# Minibinder replacements against a transposase zinc-ribbon protein

The target was a transposase zinc-ribbon domain-containing protein from Bacillales.

Target sequence: MEVSTGTELQPFTSRYNSEQTCMEALIAMKWPSGFVCPRCAHTRCSRLTSRHIPLFECGKCKHQTSPLVGTIFEGTHLPLLKWFKALELFLLEGGISALRLSKVIRVTYKTAWLMLHKIRHAVGEFDARELLCGDVKVNSDVYGRNPSRCQFSHPYASAVVAGCTVTESGEPEQVKIRLVPHKRGNEKRANRHDLTAFINGHVDVRTSALQLT

Starting binder sequence: MRRLIRRVRDRFDSGNPRAVPSHVRKLQRRYRVYLAREEGDDDDPEGVELARDIFEDLFAILFR

Predicted structure:
Amino acid sequence: MEVSTGTELQPFTSRYNSEQTCMEALIAMKWPSGFVCPRCAHTRCSRLTSRHIPLFECGKCKHQTSPLVGTIFEGTHLPLLKWFKALELFLLEGGISALRLSKVIRVTYKTAWLMLHKIRHAVGEFDARELLCGDVKVNSDVYGRNPSRCQFSHPYASAVVAGCTVTESGEPEQVKIRLVPHKRGNEKRANRHDLTAFINGHVDVRTSALQLT
Amino acid sequence: MRRLIRRVRDRFDSGNPRAVPSHVRKLQRRYRVYLAREEGDDDDPEGVELARDIFEDLFAILFR
């Protein structure tokens, strides 16, 4: 699916049509109520302008920071326009390959691969921090089983634990799956400890109605 | 509950190495709705607002 004509880099809305508008969008998203110093939480600052990346100096502790610190854009030498296009293409159904991304935004394959790696890593960290909350169902199963002749070590089958929130209509909404670490002896399925570890790591038990099935 | 495990297994079995969390799948579906709109930005303020909301939600993921 191609959203651009030919080889030109195009933002998908008029809001993100220059390096300056991309940077102001990042500032607004990072500090929606104005600057907050990451060191001391003071809200007054001096903006030290540069051609590429503005710096913000805290009015109290003099710590200098930029809108890019703590984001996937930290340390980038790429124009933000290329990053915003990469993010747009990441949202396509089925995603986008590093090879195709490299051709659309005119970067090396290695650069496109690294961009996608950073995006996927940030998404994975966000998913890990978002606990399942509300009406939560947890279950386990064995995935990828091959019943043919296998030794006691079972490379074809993995124990998994899955949890989801459910909507008022009973449809699963937020889903998490985790592989259970390598089992020893006769334990081929998730046991009670594996289920407990999943719940403790991924479910907000203080606010959830938990159902084990 | 077998139905839930089967749905999850089907996502795994799709062979998609870029399988994504549910939050991102929701964004991808919203973006598909945006792409189905046929008006330009000047004639489609609802579409422009949808694109903005999608990006704001994506940035909330990326900044946390």
């Amino acid at each position: 699916m191609e959203v651009s004509t030919g080889t030109e880099l195009q933002p998908f809305t008029s809001r993100y049509n220059s390096e300056q508008t991309c940077m102001e969008a990042l500032i607004a998203m990072k500090w929606p109520s104005g600057f907050v110093c990451p060191r001391c939480a003071h809200t007054r600052c001096s903006r030290l302008t540069s051609r590429h990346i503005p710096l913000f100096e805290c009015g109290k502790c003099k710590h200098q920071t930029s809108p890019l610190v703590g984001t996937i854009f930290e340390g980038t030498h790429l124009p933000l326009l290329k990053w915003f296009k990469a993010l747009e293409l990441f949202l396509l159904e089925g995603g986008i390959s590093a090879l195709r991304l490299s051709k659309v935004i005119r970067v090396t394959y290695k650069t496109a691969w690294l961009m996608l790696h950073k995006i996927r890593h940030a998404v994975g960290e966000f998913d890990a921090r978002e606990l399942l909350c509300g009406d939560v169902k947890v279950n386990s199963d064995v995935y990828g089983r091959n019943p043919s002749r296998c030794q006691f070590s079972h490379p074809y089958a993995s124990a998994v634990v899955a949890g989801c929130t459910v909507t008022e209509s009973g449809e699963p909404e937020q889903v998490k799956i985790r592989l259970v670490p390598h089992k020893r002896g006769n334990e081929k399925r998730a046991n009670r400890h594996d289920l407990t570890a999943f719940i403790n790591g991924h479910v907000d038990v203080r606010t959830s109605a938990l159902q084990l099935t | 509950m077998r139905r839930l495990i089967r749905r999850v297994r089907d996502r795994f079995d799709s062979g998609n190495p870029r399988a994504v969390p549910s939050h991102v799948r929701k964004l991808q579906r919203r973006y598909r709705v945006y792409l189905a709109r046929e008006e330009g930005d000047d004639d489609d303020p609802e579409g422009v607002e949808l694109a903005r909301d999608i990006f704001e939600d994506l940035f909330a993921i990326l900044f946390r």

All structures were computed, and every effect on binding was predicted from them rather than measured.

## R9F

R9F appeared detrimental to predicted binding, so the starting design remained the reference, the best design so far. In helix 1, R9 had formed a salt bridge with target D141 and rested against target Y143. Phenylalanine could not pair with the aspartate, a plausible cause of the decline, although the new design could not be placed reliably on the target.

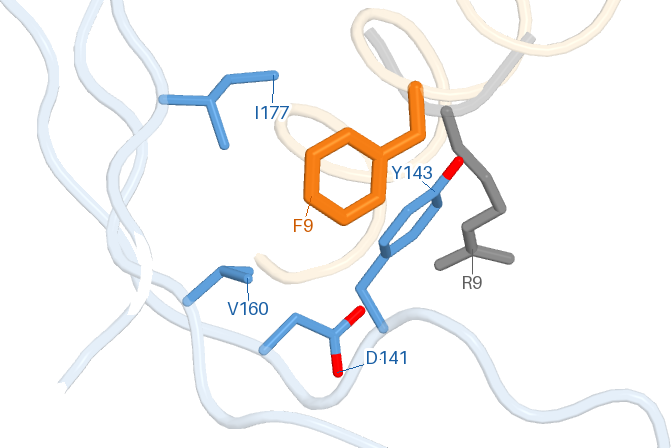
R9F near target D141 and Y143, with the old side chain gray, the new one orange and target residues blue. Dashes in these pictures mark polar contacts in a single prediction; the text counts only contacts that most of the models share.

## R18F

R18F seemed to enhance predicted affinity and became the reference. The arginine, in the loop after helix 1, had made no consistent contact, whereas phenylalanine lay against target Y143, V160, I177 and L179. Covering this largely hydrophobic strand surface with an aromatic ring probably supplied the gain.

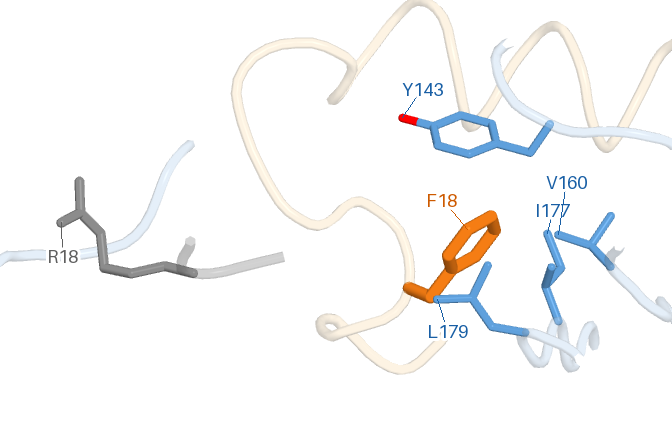
R18F beside target Y143, V160, I177 and L179.

## V24F

Carrying V24F, the binder was greatly impaired in modelled binding relative to the reference, and valine was kept. V24, in helix 2, had sat against target F90 and V123. No dependable binding arrangement emerged with phenylalanine, suggesting that this hydrophobic site lacked room for a ring.

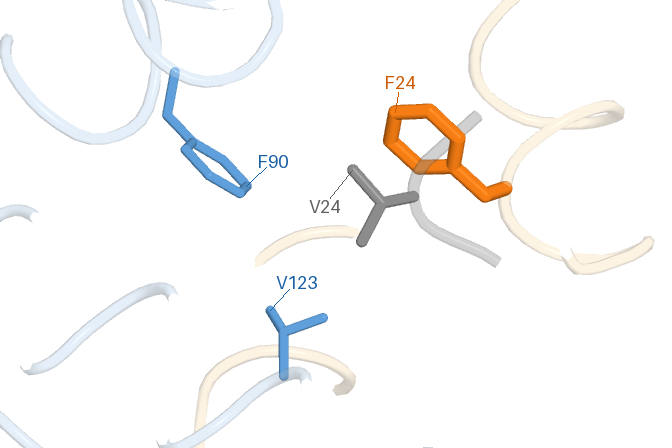
V24F with target F90 and V123.

## P17K, V24G, D41N and R52K

According to the structural model, P17K, V24G, D41N and R52K together sharply decreased binding, and none was retained. Loop residue P17 had contacted target Y143, loop residue D41 had only grazed target T13 and S14, and R52 in helix 3 had lacked a stable partner. Glycine at position 24 removed the side chain that met target F90 and V123 and may also have destabilized helix 2. The binder's placement was uncertain, however, and no single cause was isolated.

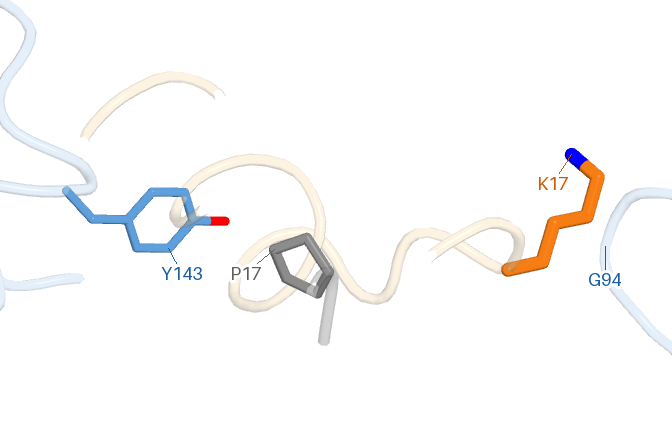
P17K near target G94 and Y143.

## S22W, R32V, A60L and L62V

The expected effect of S22W, R32V, A60L and L62V on affinity was strongly detrimental, and the reference stood. In helix 2, S22 had hydrogen-bonded to the backbone of target V175, and R32 had paired with target E93. In helix 3, A60 had skimmed target F126, while L62 had fitted against target I72 and L87. Lost polar partners, added bulk or shorter reach at position 62 could each have explained why no convincing complex was obtained.

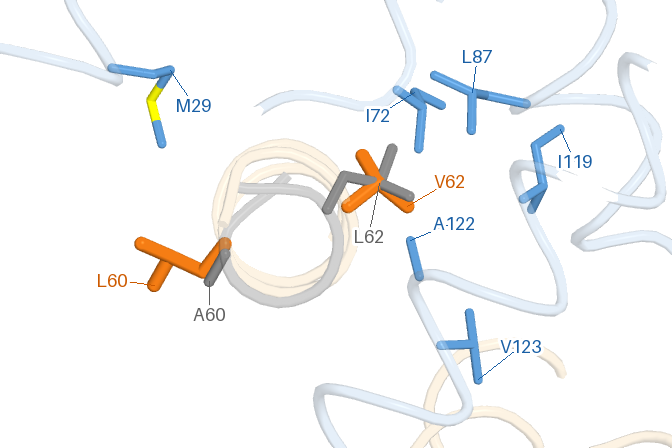
L62V and A60L among target M29, I72, L87, I119, A122 and V123.

## E56D and I61P

E56D with I61P appeared to impair predicted binding severely, and both were discarded. In helix 3, E56 had contacted target M29, and I61 had contacted target V123 and F126. Proline interrupts helical hydrogen bonding, making I61P the likelier cause, but it was not tested alone and the bound geometry remained unresolved.

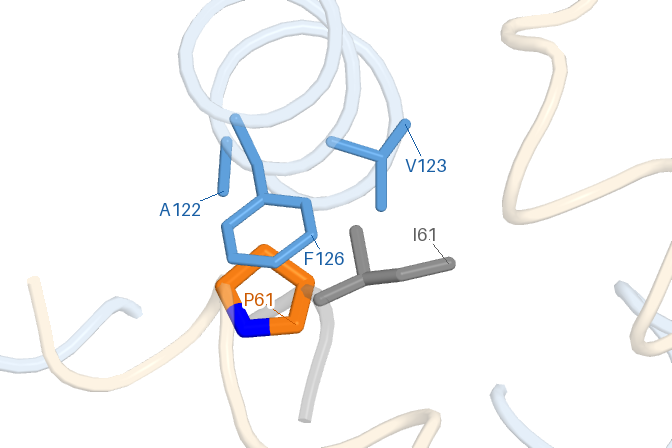
I61P beside target A122, V123 and F126.

## P17G

P17G appeared beneficial to modelled binding and joined R18F in the reference. Proline's contact with target Y143 disappeared, and glycine formed no lasting substitute. The neighbouring binder residue F18 left target Y143 and I177 and gained contact with target R120, while binder I54 reached target F12. The benefit was probably indirect, with a more flexible loop letting other residues settle differently.

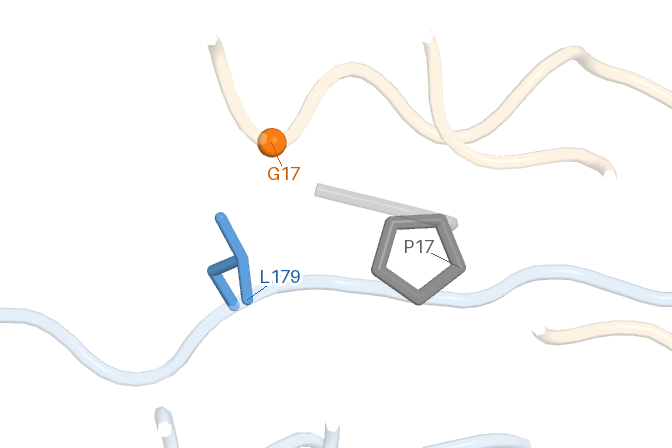
P17G with target L179.

## S22L, Y31S, Y34F and A60Y

S22L, Y31S, Y34F and A60Y seemed to diminish predicted affinity greatly and were not carried forward. In helix 2, Y31 had lain against target F12, L91 and L92 and hydrogen-bonded to target E88, a combined role that serine was probably too small to fill. S22 had bonded to the backbone of target V175, Y34 had met target P11, and A60 had brushed target F126. Without a trustworthy model of the new complex or single replacements, their contributions could not be separated.

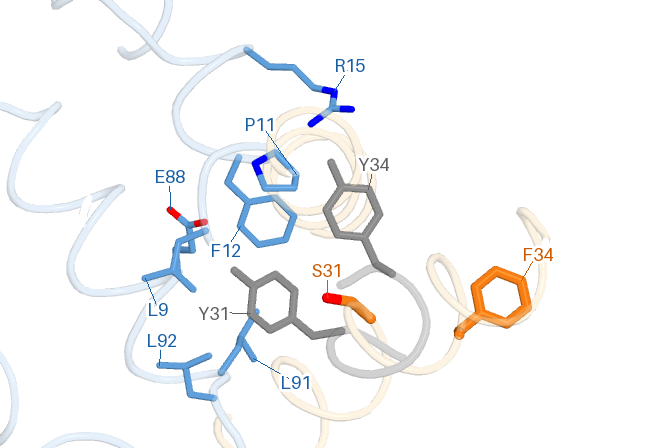
Y31S and Y34F near target P11, F12, E88, L91 and L92.

## F18L

With F18L, the binder was predicted to bind less well than the reference, which kept phenylalanine. The ring had rested on target R120 and V123, whereas leucine maintained no contact. Since arginine had also failed to engage from this loop position, a broad aromatic face seemed to matter more than length or hydrophobicity alone.

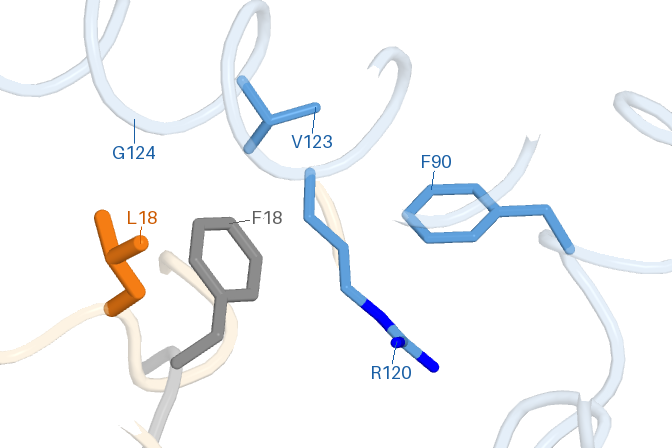
F18L near target F90, R120 and V123.

## F55L

In the structural model, F55L left binding essentially unaffected, and it was not adopted. Leucine preserved the contacts from this helix 3 position to target F12, Y16, M29 and F84, although it no longer reached target L87. Binder D41 also lost a hydrogen bond to target S14. An aliphatic side chain apparently covered enough of this hydrophobic patch.

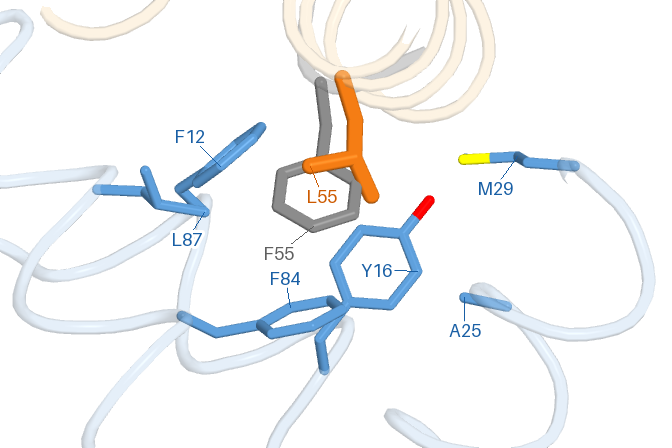
F55L among target F12, Y16, M29, F84 and L87.

## I5Q and H23K

The computed effect of I5Q and H23K on affinity was beneficial, and both entered the reference. In helix 2, lysine preserved histidine's contact with target F126 and added a salt bridge to target E130. In helix 1, I5 had contacted target N139, D141 and A162, whereas glutamine only brushed D141, and binder L4 took up contact with A162. Either the new charge pair or the repacking of helix 1 could have been responsible.

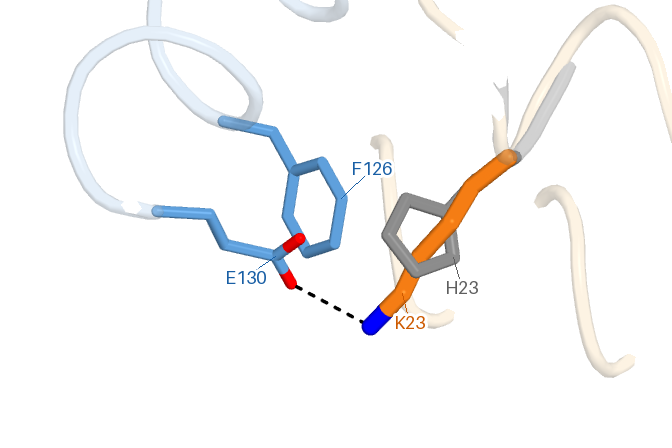
H23K with target F126 and E130.

## F12L

F12L appeared to have no appreciable effect on predicted binding, and the reference was unchanged. Binder F12, in helix 1, had spanned target Y143, I177 and L179, while leucine reached only Y143. Hydrogen bonds to the target backbone were gained by binder R7, S14 and N16 and lost at S22 and Q28, so the changes may have offset one another.

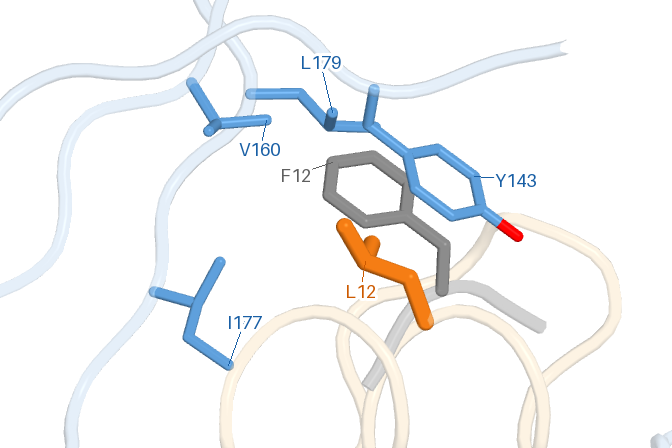
Binder F12L beside target Y143, V160, I177 and L179.

## Q28Y

Q28Y appeared highly detrimental to modelled binding, and glutamine was retained. From helix 2, Q28 had hydrogen-bonded to the backbone of target F90 and L92. Tyrosine still touched target L91 and also reached target E93, but made neither bond. The site thus seemed to depend on a precisely placed amide, for which aromatic packing was a poor substitute.

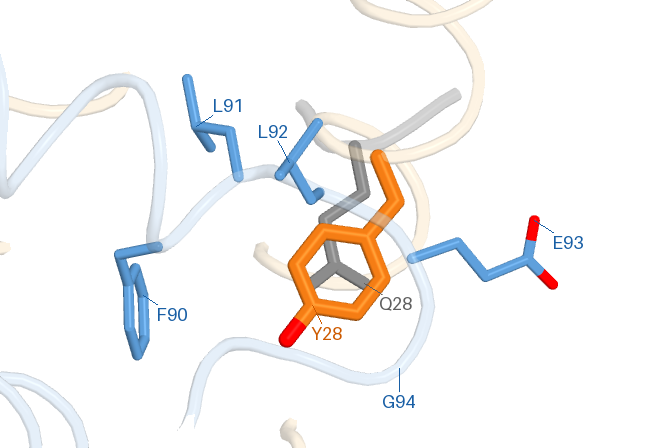
Q28Y alongside target F90, L91, L92 and E93.

## S14N, N16G, R32K and R64H

S14N, N16G, R32K and R64H seemed to enhance predicted affinity, and this design became the reference. At the end of helix 1, S14 had scarcely reached target G94, whereas N14 hydrogen-bonded to that residue's backbone and formed a main-chain bond with target G95. The backbone of binder G15 also bonded to target R120, perhaps helped by flexibility at G16. K32 preserved the salt bridge to target E93, and positions 16 and 64 stayed peripheral. The added hydrogen bonds offered a likely explanation, though no replacement was isolated.

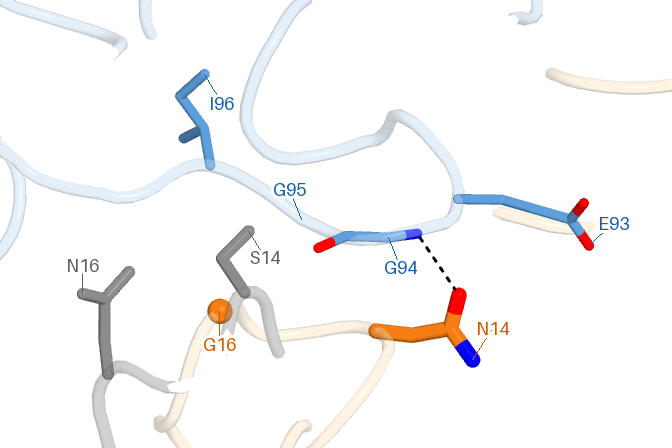
Binder S14N and N16G near target E93, G94, G95 and I96.

## G15T, Y34H, A60M and I61Q

Carrying G15T, Y34H, A60M and I61Q, the binder was far weaker than the reference in predicted binding, and the set was dropped. T15 touched target S97 but lacked glycine's backbone bond to target R120. H34 gave up most of tyrosine's contact with target F12 and T13, and M60 remained marginal. Q61 still met target V123 and F126, but placed a polar amide against nonpolar groups. These costs may have outweighed a new salt bridge between binder D13 and target R120.

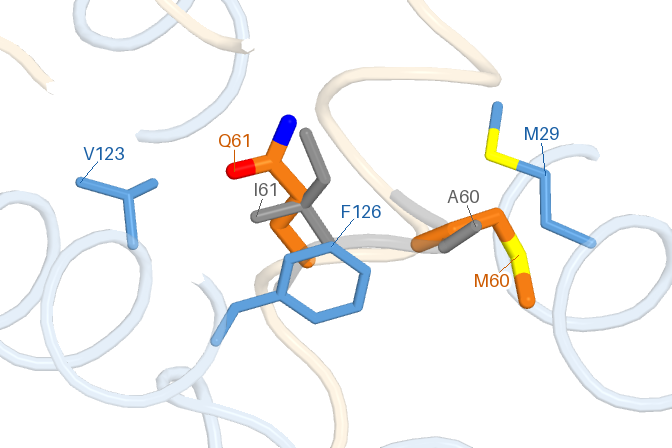
I61Q and A60M with target M29, V123 and F126.

## R52K

According to the model, R52K left binding about the same, and arginine stayed. R52 had lain against the similarly charged target R15, whereas lysine only skirted target R15 and Y16. Reduced repulsion may have balanced reduced packing. This also suggested that R52K had contributed little to the decline in the earlier design containing V24G.

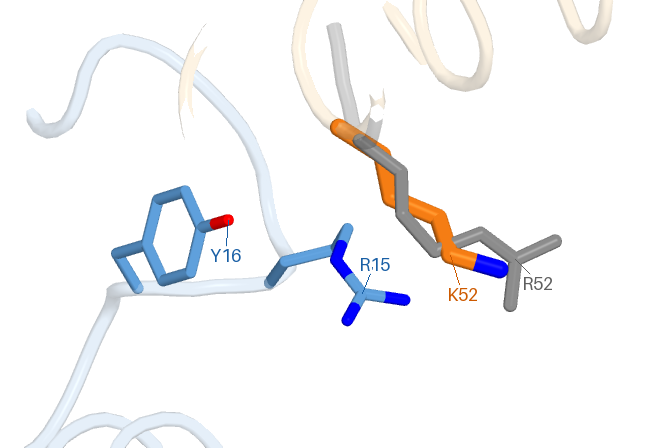
R52K near target R15 and Y16.

## R25E and D41N

The expected effect of R25E and D41N on affinity was detrimental, and neither was kept. Reversing the charge at position 25 in helix 2 removed a salt bridge to target E93. In this reference, D41 had touched target T13 and hydrogen-bonded to target S14, including its backbone. Asparagine, a weaker hydrogen-bond acceptor, held none of these contacts, so either replacement could have explained the loss.

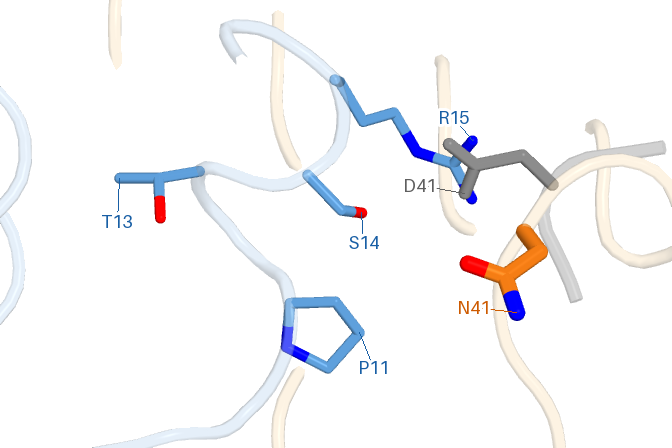
D41N near target P11, T13, S14 and R15.

## R3E and R52F

R3E with R52F appeared to impair predicted binding greatly, leaving the reference in place. In helix 1, glutamate turned the salt bridge between R3 and target E171 into a close approach of like charges, and binder R7 lost its contacts with target P172 and V175. F52 rested on target R15 and Y16 without arginine's charge conflict. The charge reversal therefore seemed the likelier cause, although it was not tested separately.

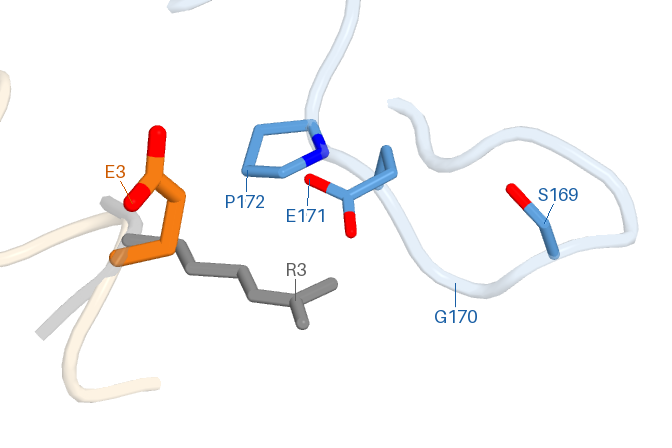
R3E beside target S169, G170, E171 and P172.

## Final design

The best design carried I5Q, S14N, N16G, P17G, R18F, H23K, R32K and R64H. It was predicted to bind far better than the start, with a confidently modelled interface. Binder K23 still contacted target F126, although its salt bridge to target E130 had not persisted.

Final binder sequence: MRRLQRRVRDRFDNGGGFAVPSKVRKLQRRYKVYLAREEGDDDDPEGVELARDIFEDLFAILFH

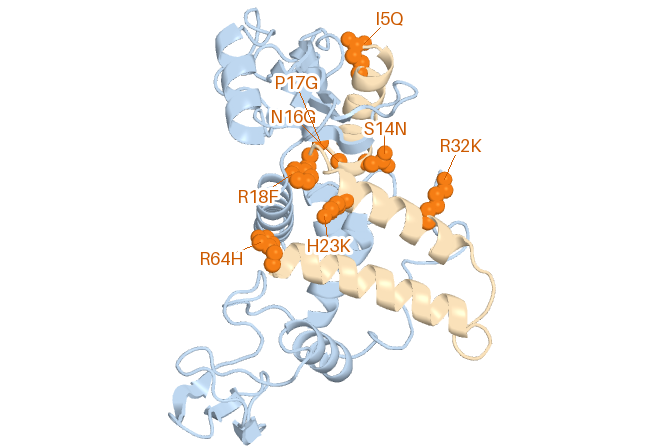
The final complex, with the target pale blue, the binder pale orange and side chains differing from the start as orange spheres.

## What the predictions favored

The predictions favored a hydrophobic face on binder helices 2 and 3. Compact V24 met target F90 and V123, nonpolar I61 met target V123 and F126, and binder F55, L58, F59, L62 and F63 covered the surface around target M29, F73, F84 and L87. Binder Y31 combined aromatic packing with a hydrogen bond to target E88, while binder L4, V8 and F12 covered the target's strands. Leucine was tolerated at binder positions 12 and 55, but position 18 did best with phenylalanine, and position 17 preferred glycine to proline.

Around this face, the favored designs matched the target's polar groups. Glutamine at binder position 28, bonded to the target backbone, had the most direct support. Combined replacements pointed less firmly to asparagine at 14, glycines at 15 and 16, aspartate at 41, and positive charges at 3, 25 and 32 facing target E171 and E93. The predictions argued against aromatic bulk at 24 or 28 and, more tentatively, against stripping side chains at 24 or 31, putting proline or a polar group at 61, and setting acidic residues opposite the target's glutamates.